Side-chain substitutions in a nanobody against a fibronectin type-III domain protein

The target is a fibronectin type-III domain-containing protein from candidate division WOR_3 bacterium SM23_60, possibly just one domain of it. The site combines an acidic loop, a partly hydrophobic loop and neighbouring strands.

Target sequence: MTKTRFLLGFLFVLTVLMACKDPEEFEPDDPYDEEAPAPPVIIRPLPGAVFACGNSKTVFFDWTAVQGGQQYEIQIDTSANFSTDSVYSADNPPTMINLIRYGARTTYYCRIRAGSVYWRTLYTDWSDVRIFYLVREI

Starting nanobody: QVQLQESGGGLVQAGGSLRLSCAASGNTSSIKAMGWYRQAPGKEREFVAAIKRNGRTNYADSVKGRFTISRDNAKNTVYLQMNSLKPEDTAVYYCASFPRKYWGQGTQVTVSS

Modelled complex:
């Protein structure tokens, strides 16, 4: 009993003292240090899609699921540099988002990224930007 | 819902140090990770560091060895210790939660040469 405790204690102390750069706590496959994969690819809206609507339109967004993704951020803006920082969340593709039409034609830019607690950076890079339009119906 | 409040920013000379704090309040039980991000003028917000619920930490390559993220669970507070600061570290620093993204208001860090 006493010998077993001393042996275990000696082993742990020796490991720490001898290898302060110690691989003993290293696991070859750390589930919280994965490289984030490639970003999702936007499926819908289609490139350059035009939606005729009144003052607003509920737009259907679809994208490729990212393996290991736990949630997605969708950034949507009327500015190509995303300066208003309007961000929506979804657990999975697809989703629908209600958007306002400003004037006779509104240009929207969107991009999507996946997030996971298991990835080193928490998120993928952003997808390529998708452009679509809301236009006044006649 | 979660509220995040950053503090500890300021003006510092190159080679100096600052410690940022991010206090979380509200429904914090859903938070699986906290991260620090920064945004310099004319640039996109970039990842700096994250700390996960299990204590795992991760860093951007540009800050490894200089910055340390840590957590005080009793205070629901995450810290970013920034050492050996460089002018290129000048930015507004934001803390954010994961998976539900809440942002703080940001705190300015300015490193003069």
């Amino acid at each position: 009993m006493t010998k077993t405790r001393f042996l275990l204690g000696f082993l742990f102390v020796l490991t720490v003292l001898m290898a302060c750069k110690d691989p003993e706590e290293f696991e070859p496959d750390d589930p919280y240090d994965e490289e984030a994969p490639a970003p999702p690819v936007i499926i819908r809206p289609l490139p350059g899609a035009v939606f005729a609507c009144g003052n607003s339109k509920t737009v259907f967004f679809d994208w490729t699921a990212v393996q290991g993704g736990q949630q997605y951020e969708i950034q949507i803006d009327t500015s190509a540099n995303f300066s208003t920082d309007s961000v929506y969340s979804a657990d999975n593709p697809p989703t629908m988002i209600n958007l306002i039409r400003y004037g006779a034609r509104t240009t929207y830019y969107c991009r999507i990224r996946a997030g996971s607690v298991y990835w080193r950076t928490l998120y993928t890079d952003w997808s390529d930007v998708r452009i679509f339009y809301l236009v006044r119906e006649i | 819902q979660v509220q995040l409040q950053e503090s500890g920013g300021g003006l510092v000379q190159a080679g100096g140090s600052l410690r940022l704090s991010c206090a979380a309040s509200g429904n914090t039980s859903s938070i699986k990770a906290m991260g620090w991000y920064r945004q310099a003028p004319g640039k996109e917000r970039e990842f700096v560091a994250a700390i996960k619920r299990n204590g795992r930490t991760n860093y951007a390559d540009s800050v490894k060895g200089r910055f340390t993220i840590s957590r005080d669970n009793a205070k629901n507070t995450v810290y970013l210790q920034m050492n050996s600061l460089k002018p290129e570290d000048t930015a507004v620093y934001y803390c954010a939660s994961f998976p539900r993204k809440y942002w703080g208001q940001g705190t300015q860090v300015t490193v003069s040469s």

Numbering runs sequentially along each chain, without an antibody scheme. All structures and binding outcomes here are computational estimates, and none has been measured.

Initially, the nanobody's CDR2 faced the target's Asp30, Tyr32 and Asp33, while CDR2 and CDR3 both met the target's loop from Ser116 to Tyr123. Each step was compared with the parent sequence, meaning the best design up to that point.

The first step, Thr28Ile, left the ranking essentially unchanged. Neither side chain made a lasting contact with the target from this CDR1 position, so the extra hydrophobic surface probably had nothing to cover. The parent sequence kept threonine.

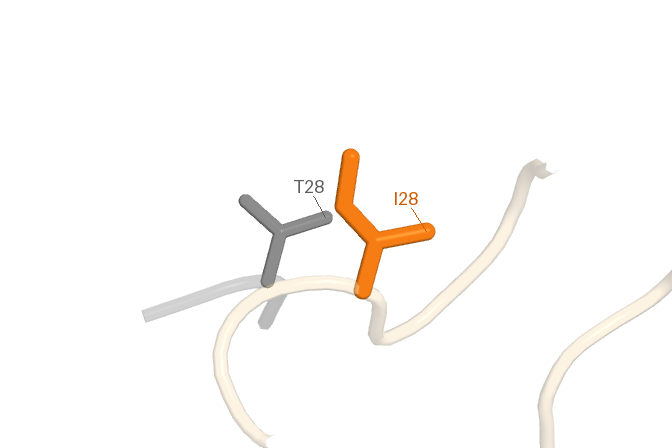
Thr28Ile, with the old side chain gray and the new one orange; target residues, blue in these close-ups, are too distant to appear here. These views use one predicted model apiece and draw its polar contacts as dashes; a bond that most other predictions lack is treated as absent in the text.

With Phe98Gly, the design ranked worse and was dropped. This CDR3 phenylalanine had rested against the target's Gln71, Gly115, Ser116, Val117, Leu122 and Tyr123. Glycine gave no reliable binding pose, plausibly because it left that patch uncovered and loosened the loop.

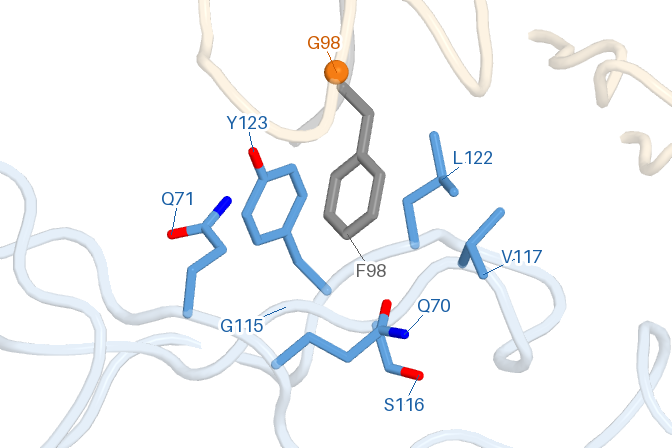
Phe98Gly overlaid on the parent pose, near target Gln71, Val117, Leu122 and Tyr123.

Asn58Ser, in CDR2, improved the modelled interface. Asparagine had hydrogen-bonded to the target's Asp33 and leaned on its Arg120. Serine still leaned on Arg120 but bonded to its backbone instead, and the nanobody's Phe47 also came against that arginine. A shorter polar side chain may have allowed a closer fit. That apparently outweighed some costs, including the loss of the nanobody's Lys52 bonds to the target's Val117 and Trp119 backbone. Ser58 entered the parent sequence.

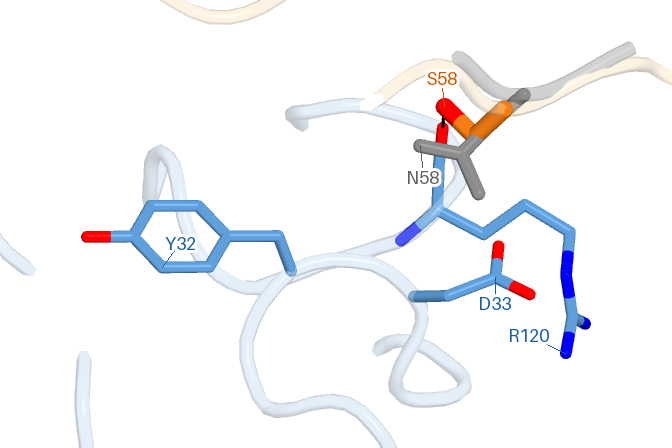
Asn58Ser with target Tyr32, Asp33 and Arg120.

Predicted affinity was lower for Arg56Ser+Phe98Leu, which was set aside. In CDR2, Arg56 had formed a salt bridge with the target's Asp30 and lain against its Tyr32, whereas serine offered only a hydrogen bond to Asp30. Leu98 reached much of the phenylalanine's patch, as well as the target's Gln71, but missed Leu122, and the pose moved. Either substitution could have been responsible.

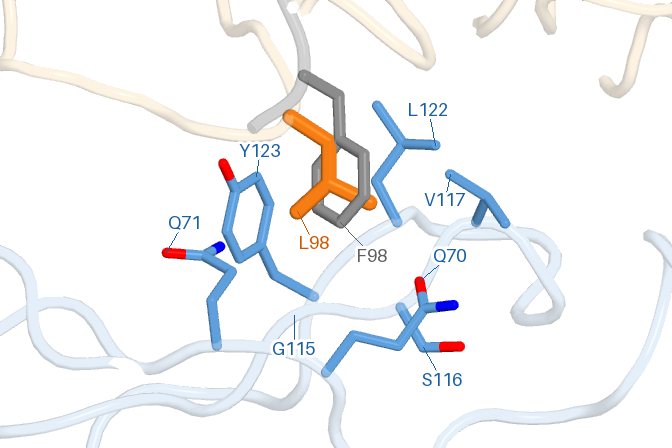
Phe98Leu, one substitution of the pair, with target Gln71, Val117, Leu122 and Tyr123.

Next came Lys52Arg, which ranked better and was carried forward. In this CDR2 position, lysine had hydrogen-bonded to the backbone of the target's Tyr32. Arginine kept that bond and restored those to the Val117 and Trp119 backbone. Its guanidinium group can donate hydrogen bonds in several directions, which likely helped it span both target loops. The nanobody's Lys64 also gained a salt bridge to the target's Asp33.

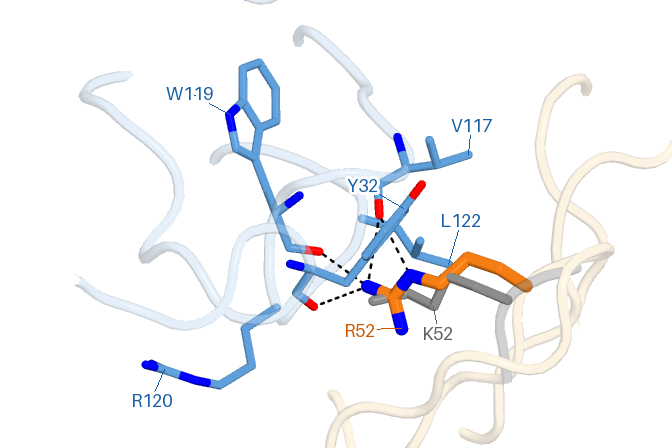
Lys52Arg with target Tyr32, Val117 and Trp119.

The modelled interface deteriorated sharply with Phe98Asn, so phenylalanine stayed. Asparagine hydrogen-bonded to the target's Tyr123 and Leu122 backbone, but no longer covered Gln71 or Gly115 through Val117. New polar bonds seem to have been a poor exchange for the ring's broad packing.

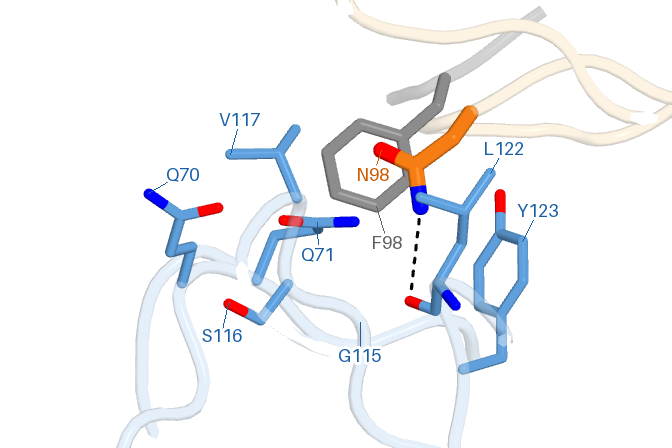
Phe98Asn with target Gln71, Val117, Leu122 and Tyr123.

Arg52Lys+Arg56Asn ranked far worse and was discarded. Lys52 held the backbone of the target's Tyr32 and Val117 but lost Trp119. Asn56 stayed against Tyr32, but a neutral amide could not keep the salt bridge to Asp30. The nanobody's Asn54 and Lys64 also lost their bonds to the target's Tyr32 and Asp33, respectively. The hold on the acidic loop appeared to suffer, though the two effects cannot be separated.

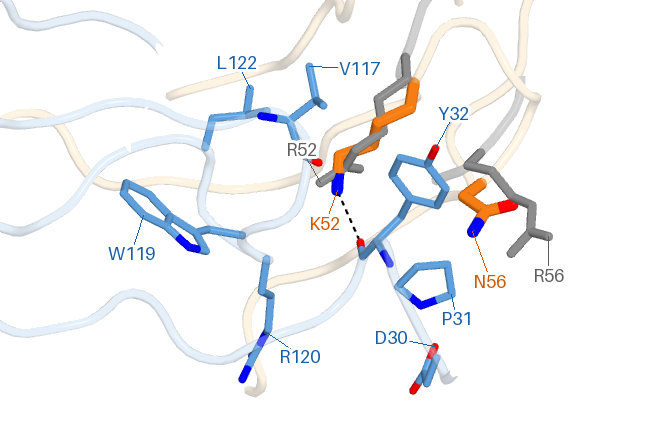
Arg52Lys+Arg56Asn with target Asp30, Tyr32, Val117 and Trp119.

For Thr57Val+Ser97Gln, predicted affinity was higher, and both substitutions joined the parent sequence. Their own contacts do not explain this. CDR2 position 57 only grazed the target's Tyr32 before and after, and CDR3 position 97 gave up a faint contact with its Tyr123. However, the nanobody's Arg100 gained salt bridges to the target's Glu73 and Asp85, while replacing Lys101 as the positive charge near the target's Arg113. An indirect adjustment of CDR3 is possible, but neither substitution was tested alone.

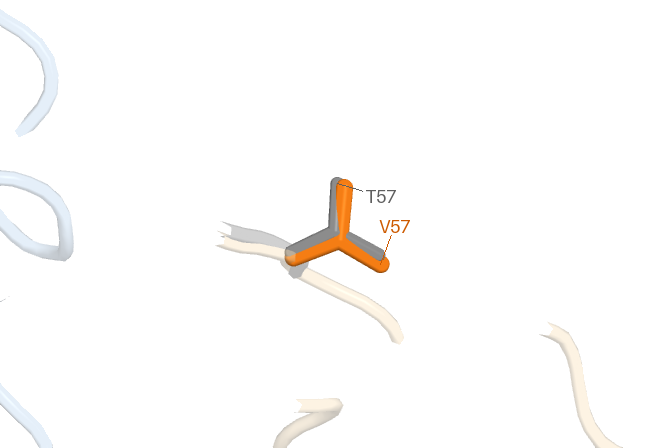
Thr57Val, one substitution of the pair, with no target residue near enough to draw.

Asn54Leu lowered predicted affinity and was not kept. The CDR2 asparagine had hydrogen-bonded to the target's Tyr32. Leucine cannot make that bond with its side chain and found no stable packing in return, which suggests this position favors a polar group.

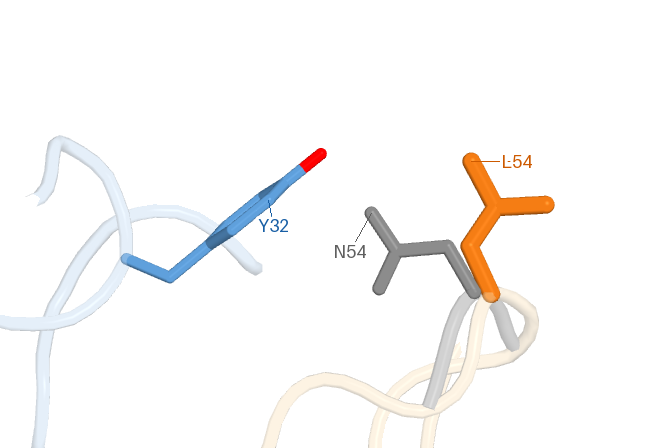
Asn54Leu with target Tyr32.

The step to Ser58Phe+Tyr59Arg ranked much worse, leaving the parent sequence in place. Ser58 had bonded to the backbone of the target's Arg120, which the neighbouring Tyr59 only brushed. No dependable pose emerged. Crowding by the ring or repulsion between the arginines could have contributed.

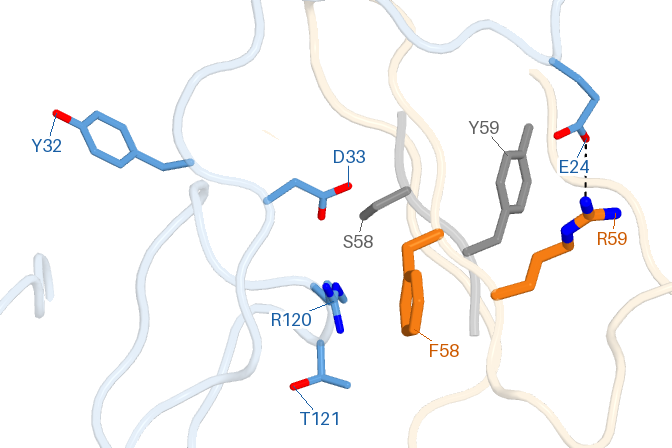
Ser58Phe+Tyr59Arg with target Tyr32, Asp33, Arg120 and Thr121.

With Phe98Lys, predicted affinity was far lower, and the variant was dropped. Its placement on the target was uncertain. A flexible, charged side chain is probably a poor substitute for a ring lying against the target's Val117, Leu122 and Tyr123.

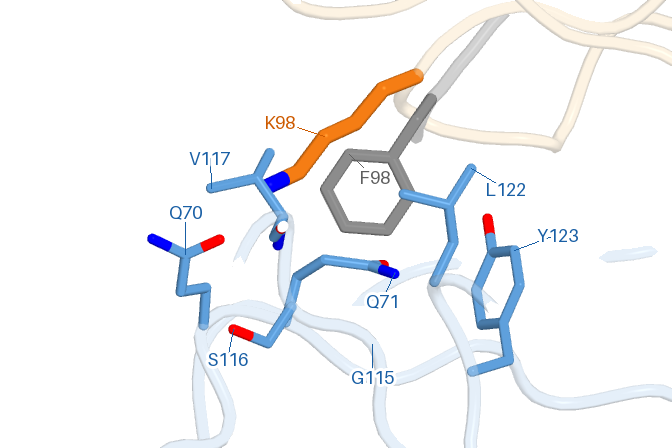
Phe98Lys overlaid on the parent pose, near target Val117, Leu122 and Tyr123.

Ser58Phe alone made the modelled interface deteriorate severely, so serine remained. Again there was no settled pose, showing that this substitution could do the damage without Tyr59Arg. Phenylalanine lacks the hydroxyl for bonding to the target's Arg120 backbone and is likely too large for the space.

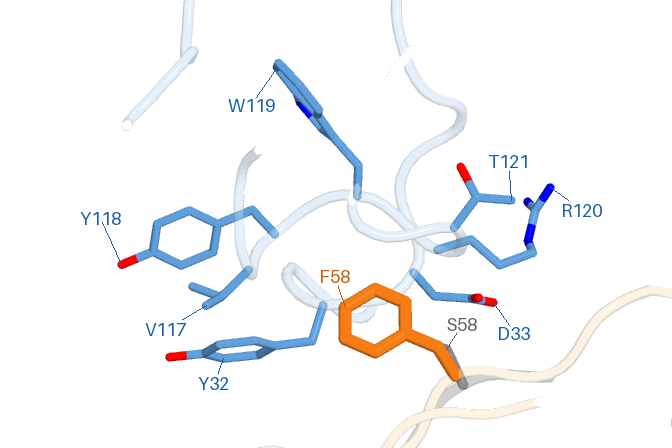
Ser58Phe overlaid on the parent pose, near target Tyr32, Asp33 and Arg120.

Ala33Trp+Ala50Pro ranked far below the parent sequence and was rejected. These nanobody alanines, in CDR1 and CDR2, had both sat against the target's Leu122, and the variant could not be placed with confidence. Tryptophan may have filled the room that leucine needed, or proline may have distorted the nanobody's backbone.

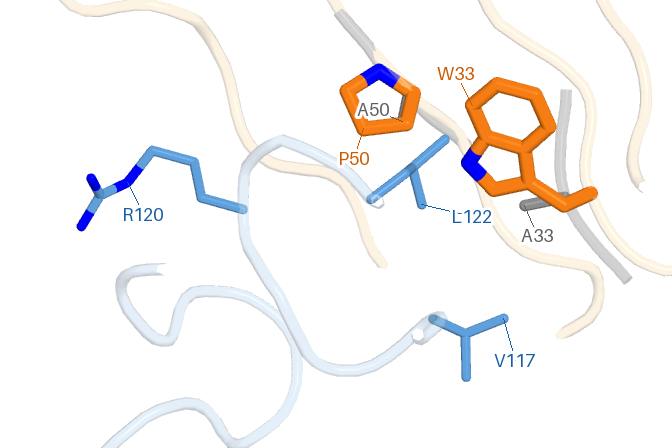
Ala33Trp+Ala50Pro overlaid on the parent pose, near target Val117, Arg120 and Leu122.

Combining Ser58Val+Phe98Leu gave much lower predicted affinity, and neither was retained. Valine removed the hydroxyl facing the target's Arg120, while leucine reduced the surface available for the patch around its Leu122. Without a trustworthy pose or single variants, the loss cannot be assigned to either.

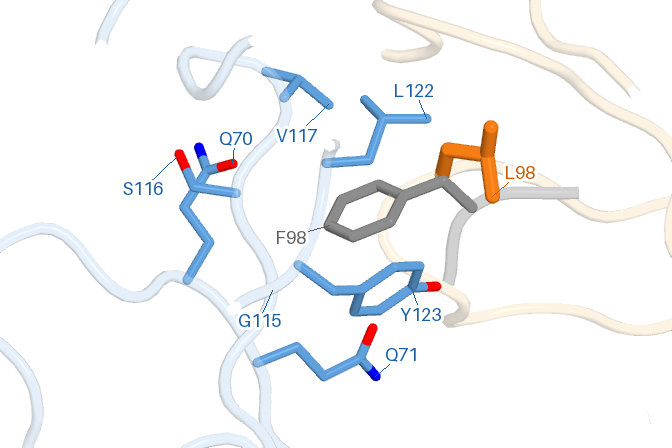
Phe98Leu, one substitution of the pair, with target Gln71, Val117, Leu122 and Tyr123.

Arg52Lys+Ser58Phe also ranked far worse and was abandoned, with no convincing pose. It altered both the nanobody's link to the target's Tyr32, Val117 and Trp119 backbone and its link to Arg120. Since Ser58Phe alone had a similar effect, this says little about lysine.

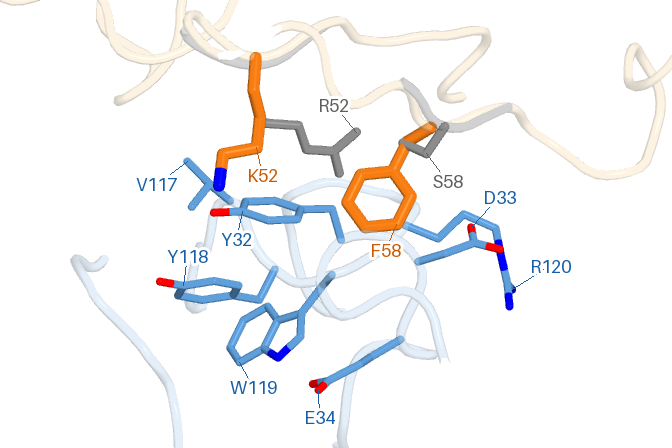
Arg52Lys+Ser58Phe overlaid on the parent pose, near target Tyr32, Val117, Trp119 and Arg120.

On reverting with Ser58Asn, the modelled interface deteriorated greatly, and serine was kept. Asparagine returned to the target's Asp33 and gave up the Arg120 backbone bond. The nanobody's Phe47 left Arg120, and its Arg100 lost the target's Asp85, which paired with the nanobody's Arg45 instead. This mirrored the earlier Asn58Ser result, supporting a preference for serine in both backgrounds.

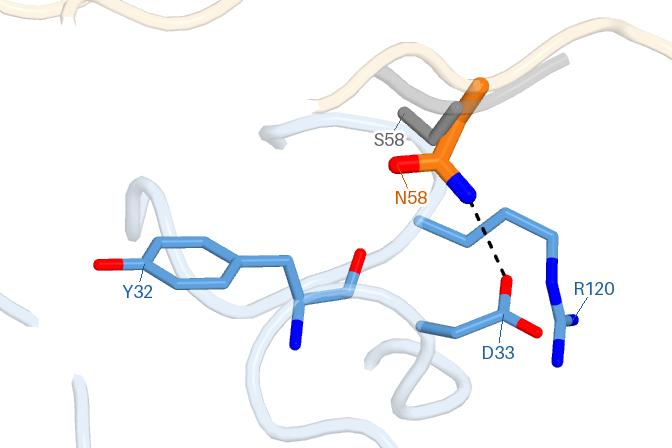
Ser58Asn with target Tyr32, Asp33 and Arg120.

The best design overall carried Lys52Arg+Thr57Val+Asn58Ser+Ser97Gln. It ranked far better than the starting nanobody, although its predicted interface was only moderately confident.

Final sequence: QVQLQESGGGLVQAGGSLRLSCAASGNTSSIKAMGWYRQAPGKEREFVAAIRRNGRVSYADSVKGRFTISRDNAKNTVYLQMNSLKPEDTAVYYCAQFPRKYWGQGTQVTVSS

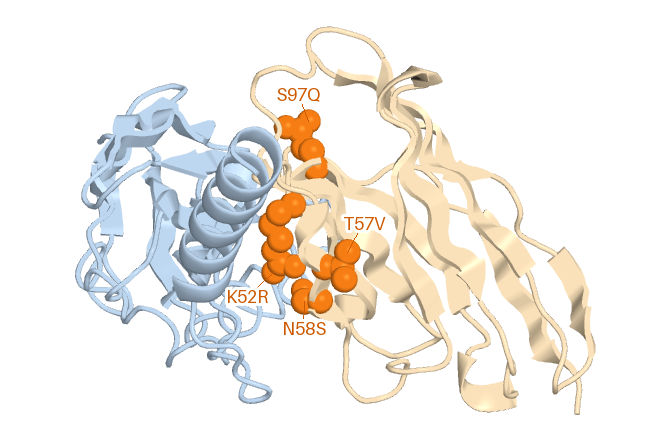
The final complex, with the target pale blue, the nanobody pale orange and the side chains that differ from the start as orange spheres.

Against this target, the predictions favor a nanobody with an aromatic ring at position 98, covering the patch around the target's Val117, Leu122 and Tyr123. They favor arginine at 52 to link the backbones of both target loops, a small hydroxyl side chain at 58 for the target's Arg120 backbone, and polar asparagine at 54 for its Tyr32. Positive charge at nanobody positions 56 and 100 appears to suit the target's Asp30 and its Glu73 and Asp85, respectively, and small residues at 33 and 50 appear to leave room for its Leu122, though none of these was tested alone. The predictions argue against glycine or polar and charged replacements at 98, anything bulkier than serine at 58, and a hydrophobic replacement at 54.